Designing an antibody Fv against barstar

A tryptophan on a β-strand is the landmark of this site on barstar, the barnase inhibitor, from Micromonospora. The site also takes in other strands, an acidic loop and both ends of the chain. Every structure and binding effect described here comes from computation, and none from measurement.

The target sequence: MSASWVIDLDGDVDRATLGRLRAVLGLSEVGRLGDDWDELFGEVKRTIAGVSTNVGLWRDVDSRGWRLDIDLLAEPDDSDVQDLLAAVRAQVEAAGVQVASIASRR

The starting Fv: VH: QITLKESGPTLVKPTQTLTLTCTFSGFSLSSTYVLVSWIRQPPGKALEWLASIEASGDKYNNPSLKSRLTVTKDTSKNQVVLTMTNMDPVDTATYYCARALLFLGRIRGFSVWGQGTLVTVSS VL: DIQMTQSPSSLSTSVGDRVTITCRASQGISHGLAWYQQKPGKAPKLLIYAADILKSGVASRFSGSGSGTDFTFTISSLQPEDVATYFCQQYLSVPYTFGQGTKLEIK

Modelled complex:
Amino acid sequence: MSASWVIDLDGDVDRATLGRLRAVLGLSEVGRLGDDWDELFGEVKRTIAGVSTNVGLWRDVDSRGWRLDIDLLAEPDDSDVQDLLAAVRAQVEAAGVQVASIASRR
Amino acid sequence: QITLKESGPTLVKPTQTLTLTCTFSGFSLSSTYVLVSWIRQPPGKALEWLASIEASGDKYNNPSLKSRLTVTKDTSKNQVVLTMTNMDPVDTATYYCARALLFLGRIRGFSVWGQGTLVTVSS
Amino acid sequence: DIQMTQSPSSLSTSVGDRVTITCRASQGISHGLAWYQQKPGKAPKLLIYAADILKSGVASRFSGSGSGTDFTFTISSLQPEDVATYFCQQYLSVPYTFGQGTKLEIK
Repeated sequence: MSASWVIDLDGDVDRATLGRLRAVLGLSEVGRLGDDWDELFGEVKRTIAGVSTNVGLWRDVDSRGWRLDIDLLAEPDDSDVQDLLAAVRAQVEAAGVQVASIASRR
Repeated sequence: QITLKESGPTLVKPTQTLTLTCTFSGFSLSSTYVLVSWIRQPPGKALEWLASIEASGDKYNNPSLKSRLTVTKDTSKNQVVLTMTNMDPVDTATYYCARALLFLGRIRGFSVWGQGTLVTVSS
Repeated sequence: DIQMTQSPSSLSTSVGDRVTITCRASQGISHGLAWYQQKPGKAPKLLIYAADILKSGVASRFSGSGSGTDFTFTISSLQPEDVATYFCQQYLSVPYTFGQGTKLEIK
């Protein structure tokens, strides 16, 4: 079973929005918006809703779409995963960003 | 589109020094989360990792080849250079450069590879 | 150094069959394992990383499983274009090391 989740973000991420995403998710400051080749814009190891996670904020080089990759470091039950995903969605939305989709990585 | 291409001599004599250049596009070694590596494959045999260099300048050599390997970078030219001394016929292989992304300090496999260049070591 | 041992070394089977290849690490590597496909004269292509995560754009018939020392790569329904050699690789620690490969052929 995959212990990894992808959250596709809707819309573009400007400098102010990137700052809010980093703040609400606790992400490091890596990557620069002005560099077309940059792909990773934040990373953190943290506990969210009681679940130990690795979170990365990515921009695809070709499509320019934005996503969060969430790797689970333990095997939580389904209700803990749903609490985690709900918490992450709420944080993304608090940063002014809508979630386009959430899926387990296949 | 991310690409890597190996260039250098295809034939060297025993004891000579091999210098290979990896030229890449679609990413930069100015980003702190990328790593470029050299990996070789003797004909019909397993892949062998040789060396890696990170955007930070940190570098790692395969201990089995120790002082024979030097890896350097030129970020402004999008190049990584491998130097391997004292070549021997057993070093005949296809040499690849490959990129990995670092996530929280760890790679996640080698996601993009060059086409490779066959280097033959023979008198 | 962490040795990676693949089984079998070669395999011949029919289109549509399920293919299973195994890889064993000499020490625990957690989920730090990748699977590659390599066709003759071509560079390896990354299929799976972190033992079970499919790289974007890779067909869903490919899958991986396992953690620690014992890992499995599966093709659920073999297609003609899947004829290749398949390698596992650990990337938990340097030196990064590869399995010796499994050559997959169609009967």

Numbering runs sequentially along each chain and follows no antibody scheme. At the start, heavy-chain L101 and F103 in CDR-H3 rest against that tryptophan, target W58, while heavy-chain L104 lies along target E43, V44 and K45. CDR-H1 meets the target's acidic loop from W37 to L40, and heavy-chain R99 forms a salt bridge with target E39.

1. What happens with heavy-chain S28I/S31M/Y33M and light-chain D52T? Computed binding goes down. In CDR-H1, S28 lies against target W37, S31 hydrogen-bonds to target D38, and Y33 bonds to the backbone of target E39 and L40; light-chain D52 has no steady partner. The candidate cannot be placed reliably, so its contacts are unknown. Methionine lacks a hydroxyl, however, and lost hydrogen bonds are a plausible cost.

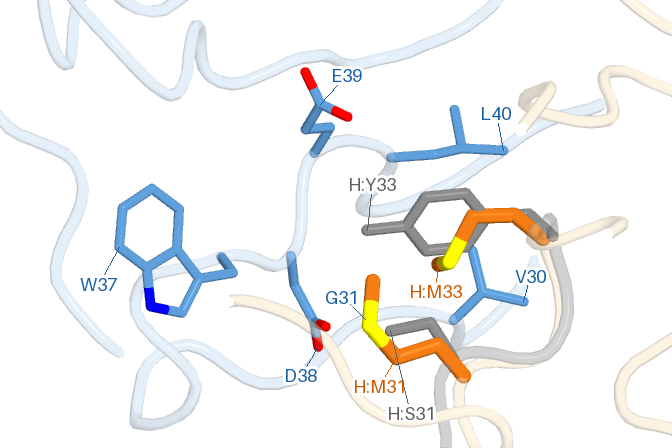
Heavy-chain S31M/Y33M is shown near target W37, D38, E39 and L40, with old side chains gray, new ones orange and target residues blue. Dashes in these pictures mark polar contacts in a single prediction; the text follows the consensus of the predictions, so the two can differ.

2. How does the starting design respond to heavy-chain S31K with light-chain H31F? Predicted affinity increases, and both replacements are kept. In CDR-H1, lysine trades the serine's hydrogen bond to target D38 for salt bridges with target D35 and D38, a natural match for an acidic loop. In CDR-L1, phenylalanine reaches target R106, where histidine had no lasting contact. Either change, or both, could supply the gain.

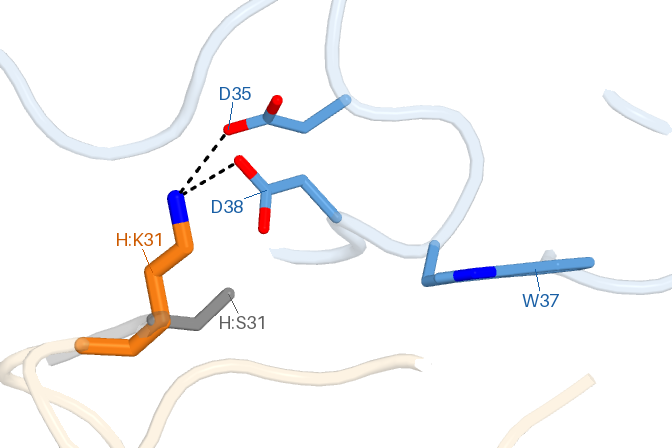
Heavy-chain S31K is shown beside target D35, W37 and D38.

3. What does heavy-chain F103L do on its own? It is favored by the calculation and joins the best design so far. This CDR-H3 leucine keeps the phenylalanine's contacts with target N54, V55, G56 and W58 but leaves target E43. Nearby, heavy-chain Y33 settles against target E39 and W58, and heavy-chain R108 moves from target W58 to D69. The smaller hydrophobic side chain probably fits the strand better and lets its neighbors rearrange.

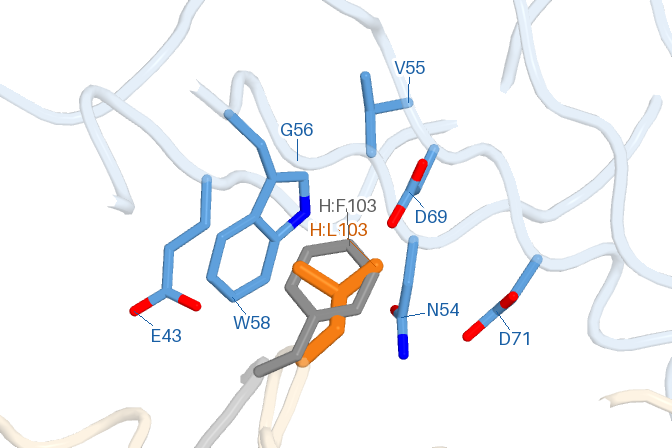
Heavy-chain F103L is shown among target E43, N54, V55, G56 and W58.

4. Where does heavy-chain K31N/Y33H/L102M with light-chain F31Q lead? Computed binding goes down sharply, and no dependable pose emerges. Asparagine cannot keep the salt bridges from heavy-chain K31 to target D35 and D38, and histidine may fall short of the target E39 backbone that Y33 reaches. Heavy-chain L102 only grazes target W58, while light-chain F31 now rests on target S2 and A3. The loss cannot be assigned to any one replacement.

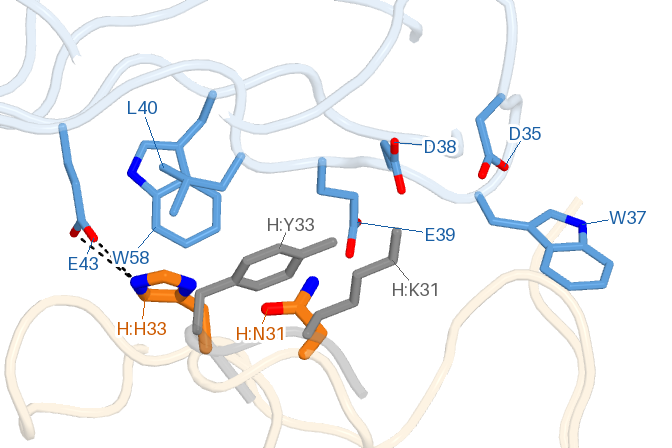
Heavy-chain K31N/Y33H is shown with target D35, D38, E39, L40 and W58.

5. And what of light-chain F31Q alone? Predicted affinity decreases. The CDR-L1 ring lies against target S2 and A3, whereas glutamine offers a hydrogen bond to the backbone of A3. That bond apparently does not repay the lost packing, perhaps because a polar side chain must give up bonds to water to make it.

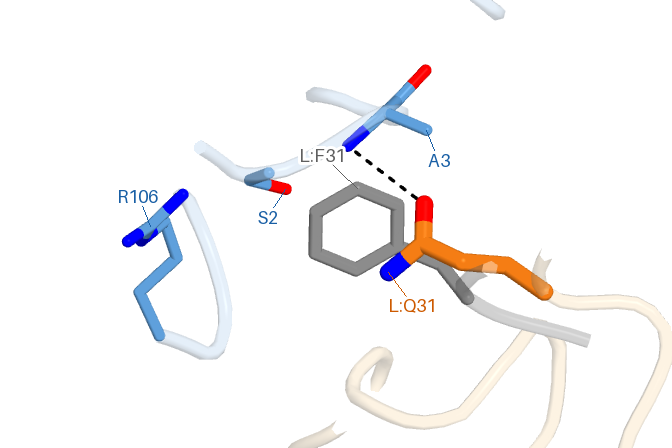
Light-chain F31Q is shown near target S2, A3 and R106.

6. What follows from heavy-chain G26L/L104W/R108W with light-chain I53S? The set is predicted to be strongly deleterious. With no trustworthy pose, only the old contacts offer clues. Heavy-chain R108 forms salt bridges with target D69 and D71, which tryptophan cannot do, and a second tryptophan may be too bulky where L104 meets target E43, V44, K45 and N54. Serine shortens light-chain I53, which touches target S4 and V6, while heavy-chain G26 has only a glancing contact with target W37 to lose.

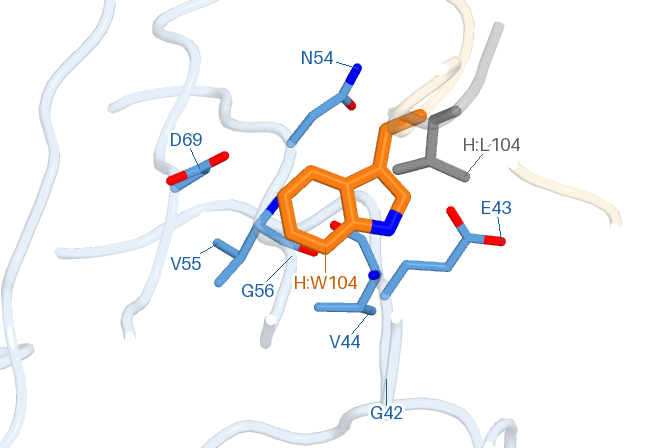
Heavy-chain L104W is laid onto the earlier design's pose, near target E43, V44, N54 and V55.

7. How does heavy-chain L103K fare? Predicted affinity decreases steeply, and the Fv finds no convincing position. Here a single replacement is responsible. Leucine covers the target strand from N54 to W58, and lysine would probably bury a charge there. The acidic residues nearby do not appear to compensate.

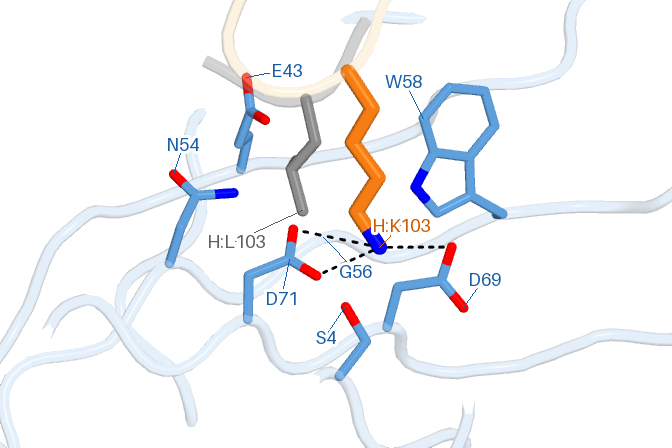
Heavy-chain L103K is shown with target E43, N54, G56, W58, D69 and D71.

8. What comes of heavy-chain S30T/L103F with light-chain S30Y/F31Y? The candidate is disfavored by the calculation, and its pose shifts. In CDR-L1, Y30 loses the serine's hydrogen bond to the target S2 backbone, and Y31 leaves target S2 and A3 to merely brush E75. Heavy-chain F103 regains target E43 while heavy-chain Y33 slips off target E39 and W58, reversing changes seen in candidate 3. Heavy-chain position 30 stays out of contact. Both the restored phenylalanine and the loosened light chain may contribute.

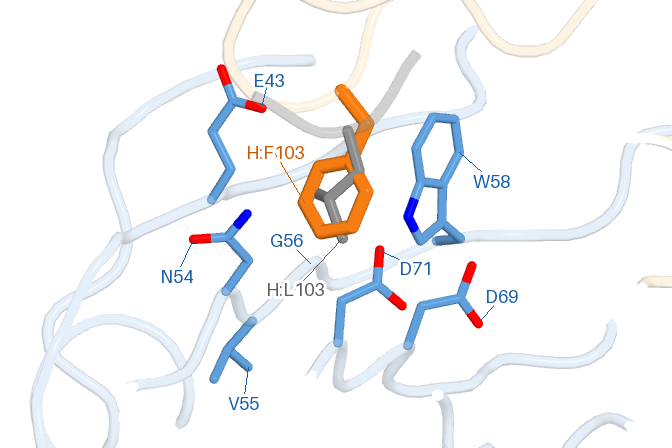
Heavy-chain L103F is shown against target E43, N54, V55, G56 and W58.

9. What is the effect of heavy-chain L102K with light-chain F31L? Computed binding goes down a long way, leaving no reliable model of the complex. Lysine adds a charge in CDR-H3 where leucine just skims target W58, and the light chain loses the ring that rests on target S2 and A3. Either could hurt, but these modest contacts do not explain so large a drop.

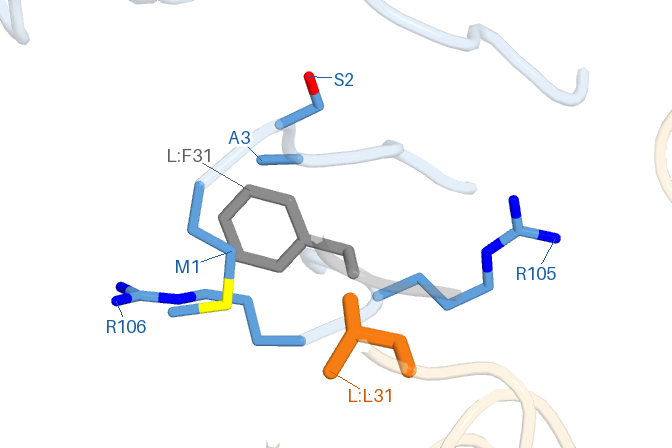
Light-chain F31L is shown with target M1, S2, A3, R105 and R106.

10. What does heavy-chain G26R/V36I/R108K/S111R bring? It is predicted to be beneficial, and all four replacements carry forward. In CDR-H1, R26 lies against target W37, which glycine scarcely reached. In CDR-H3, K108 keeps the salt bridge to target D71 but gives up D69. Heavy-chain positions 36 and 111 have no steady target contact before or after. Elsewhere, heavy-chain L101 gains target E39 and CDR-L2 gains target D60 and R67, although heavy-chain K31 loses its bridge to target D35. The benefit may come from this broader resettling.

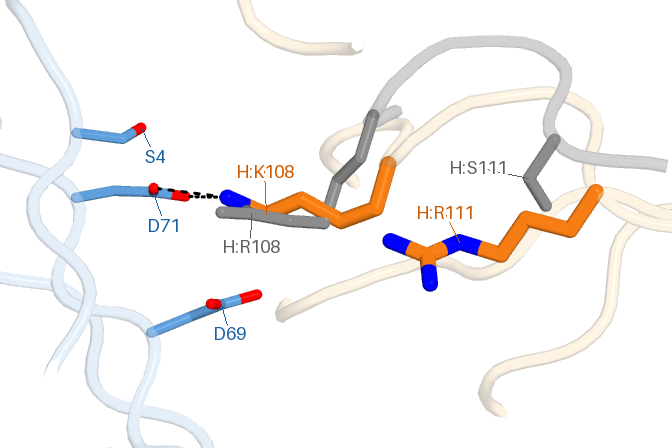
Heavy-chain R108K/S111R is shown with target S4, D69 and D71.

11. How about heavy-chain R99E/L101T with light-chain S30G/S56N? This candidate is heavily disfavored by the calculation, and its placement is uncertain. R99E puts a negative charge where CDR-H3 paired with target E39, so repulsion is likely. Threonine offers less nonpolar surface than L101 presents to target E39 and W58. The light-chain replacements alter S30, which holds target M1, and S56, which touches target D60, so the charge reversal is only one suspect.

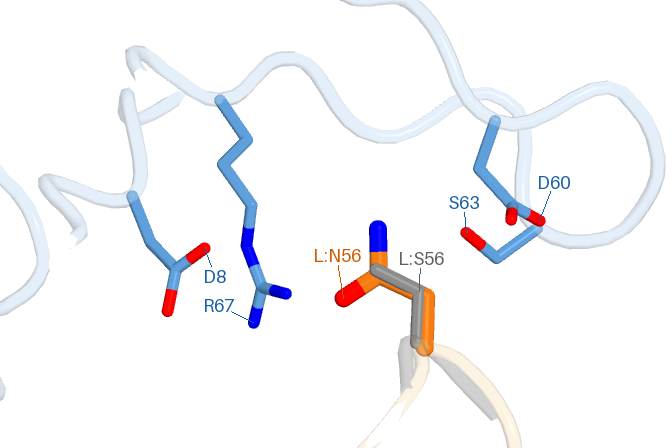
Light-chain S56N is laid onto the earlier design's pose, near target D8, D60, S63 and R67.

12. What happens with light-chain S30Y/I53R? Predicted affinity decreases greatly. Tyrosine still touches target M1 but loses the serine's hydrogen bond to its backbone. In CDR-L2, arginine keeps the contact with target V6 and adds a salt bridge to target D69, yet it also presses against the positive target R105. Neighboring light-chain L54 loses its backbone hydrogen bond to target R67. Repulsion and lost bonds seem to outweigh the new ion pair.

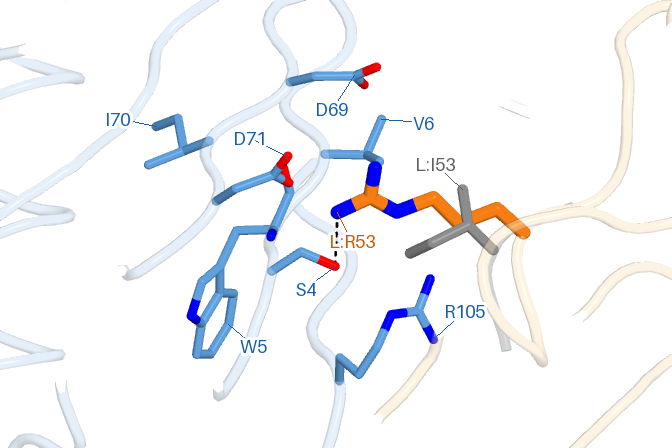
Light-chain I53R is shown among target V6, D69, D71 and R105.

13. Where does heavy-chain L101I/L104F/K108R with light-chain D52N take the design? Computed binding goes down markedly. Heavy-chain F104 covers the same residues as leucine but loses the backbone hydrogen bond to target E43. Likewise, light-chain N52 stays on target R105 but loses the bond to the R106 backbone. Heavy-chain I101 keeps target E39 and W58, while heavy-chain R108 exchanges target D71 for D69 and W58. The missing hydrogen bonds may matter, as may heavy-chain Y33 losing its packing against target E39 and W58.

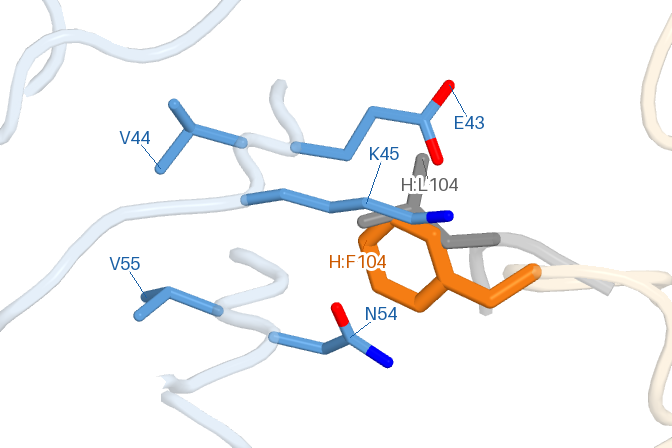
Heavy-chain L104F is shown beside target E43, V44, K45 and N54.

14. What does heavy-chain V34I/L104I do? The pair is predicted to be deleterious. In CDR-H3, I104 retains only target N54, losing the hydrogen bond to target E43 and the packing from E43 to K45. In CDR-H1, I34 gains only a faint touch on target E39. Isoleucine branches close to the backbone and may seat differently in this candidate, but the two effects cannot be separated.

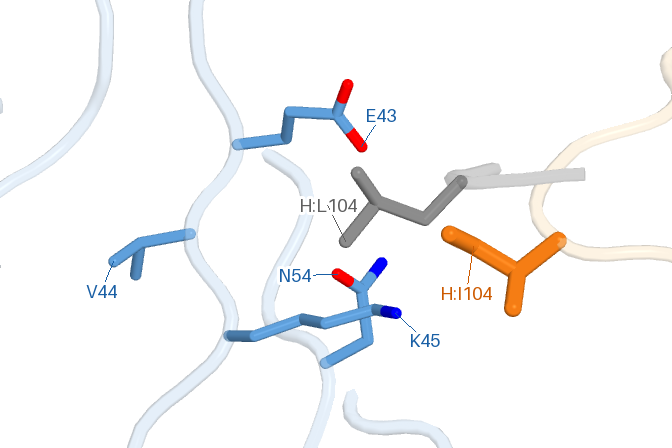
Heavy-chain L104I is shown with target E43, V44, K45 and N54.

15. What if heavy-chain L104I comes with light-chain I53R? Predicted affinity decreases. This time I104 keeps the leucine's packing partners, though it again lacks the hydrogen bond to target E43. Light-chain R53 stays on target V6 without forming a salt bridge. As in candidate 12, light-chain L54 loses its bond to target R67, and here heavy-chain R111 also comes near that positive residue. The repeated loss suggests that R53 disturbs CDR-L2.

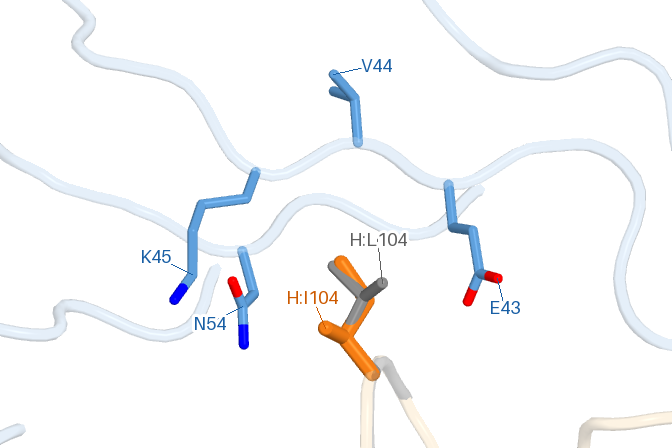
Heavy-chain L104I is shown alongside target E43, V44, K45 and N54.

16. And what is the result of heavy-chain E54T/L104I? It is predicted to be about neutral, and the best design so far stays unchanged. Position 54 in CDR-H2 has no steady target contact with either side chain. Heavy-chain I104 keeps its packing without the bond to target E43, and light-chain Y91 picks up target M1. That hydrogen bond therefore seems dispensable or replaceable, which cautions against blaming L104I alone for the previous two results.

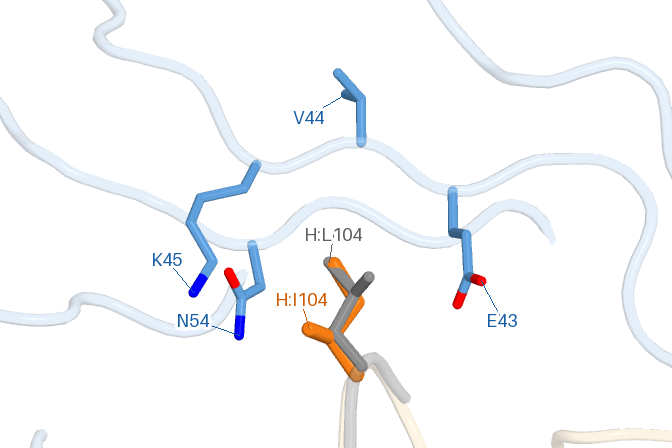
Heavy-chain L104I is shown next to target E43, V44, K45 and N54.

The best design overall is candidate 10, which carries heavy-chain G26R/S31K/V36I/F103L/R108K/S111R and light-chain H31F. Its computed binding is far better than that of the starting Fv, and its interface is predicted with moderate confidence.

The final sequence: VH: QITLKESGPTLVKPTQTLTLTCTFSRFSLSKTYVLISWIRQPPGKALEWLASIEASGDKYNNPSLKSRLTVTKDTSKNQVVLTMTNMDPVDTATYYCARALLLLGRIKGFRVWGQGTLVTVSS VL: DIQMTQSPSSLSTSVGDRVTITCRASQGISFGLAWYQQKPGKAPKLLIYAADILKSGVASRFSGSGSGTDFTFTISSLQPEDVATYFCQQYLSVPYTFGQGTKLEIK

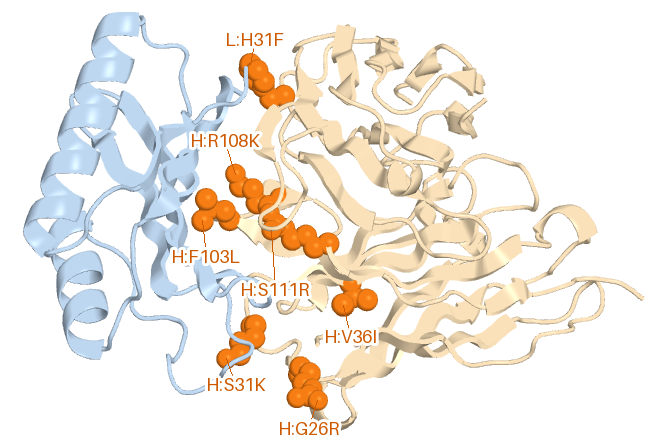
The whole final complex is shown with the target pale blue, the binder pale orange and the side chains that differ from the start as orange spheres.

So what does this target want from a binder? The clearest predictions come from single replacements. At heavy-chain 103, against the target strand from N54 to W58, they favor a compact hydrophobic side chain: leucine over phenylalanine, and by far over lysine. At light-chain 31, against target S2 and A3, they favor phenylalanine over glutamine.

The remaining preferences rest on combined replacements and are less certain. The favored design keeps heavy-chain Y33 and L101 on target E39 and W58, with an aliphatic residue at heavy-chain 104 along target E43 to K45. It sets positive heavy-chain K31, R99 and K108 opposite target D38, E39 and D71, respectively, and lays heavy-chain R26 on target W37. Light-chain S30 and D52 hydrogen-bond to the target's two ends, while light-chain I53 gives target V6 a nonpolar partner.

The predictions disfavor candidates with lysine at heavy-chain 102 or 103, a bulky ring at heavy-chain 104, an acid at heavy-chain 99, tyrosine at light-chain 30 or arginine at light-chain 53. Acidic as much of this site is, they suggest placing positive charge where it meets a carboxylate directly, clear of the hydrophobic contacts and the target's own arginines.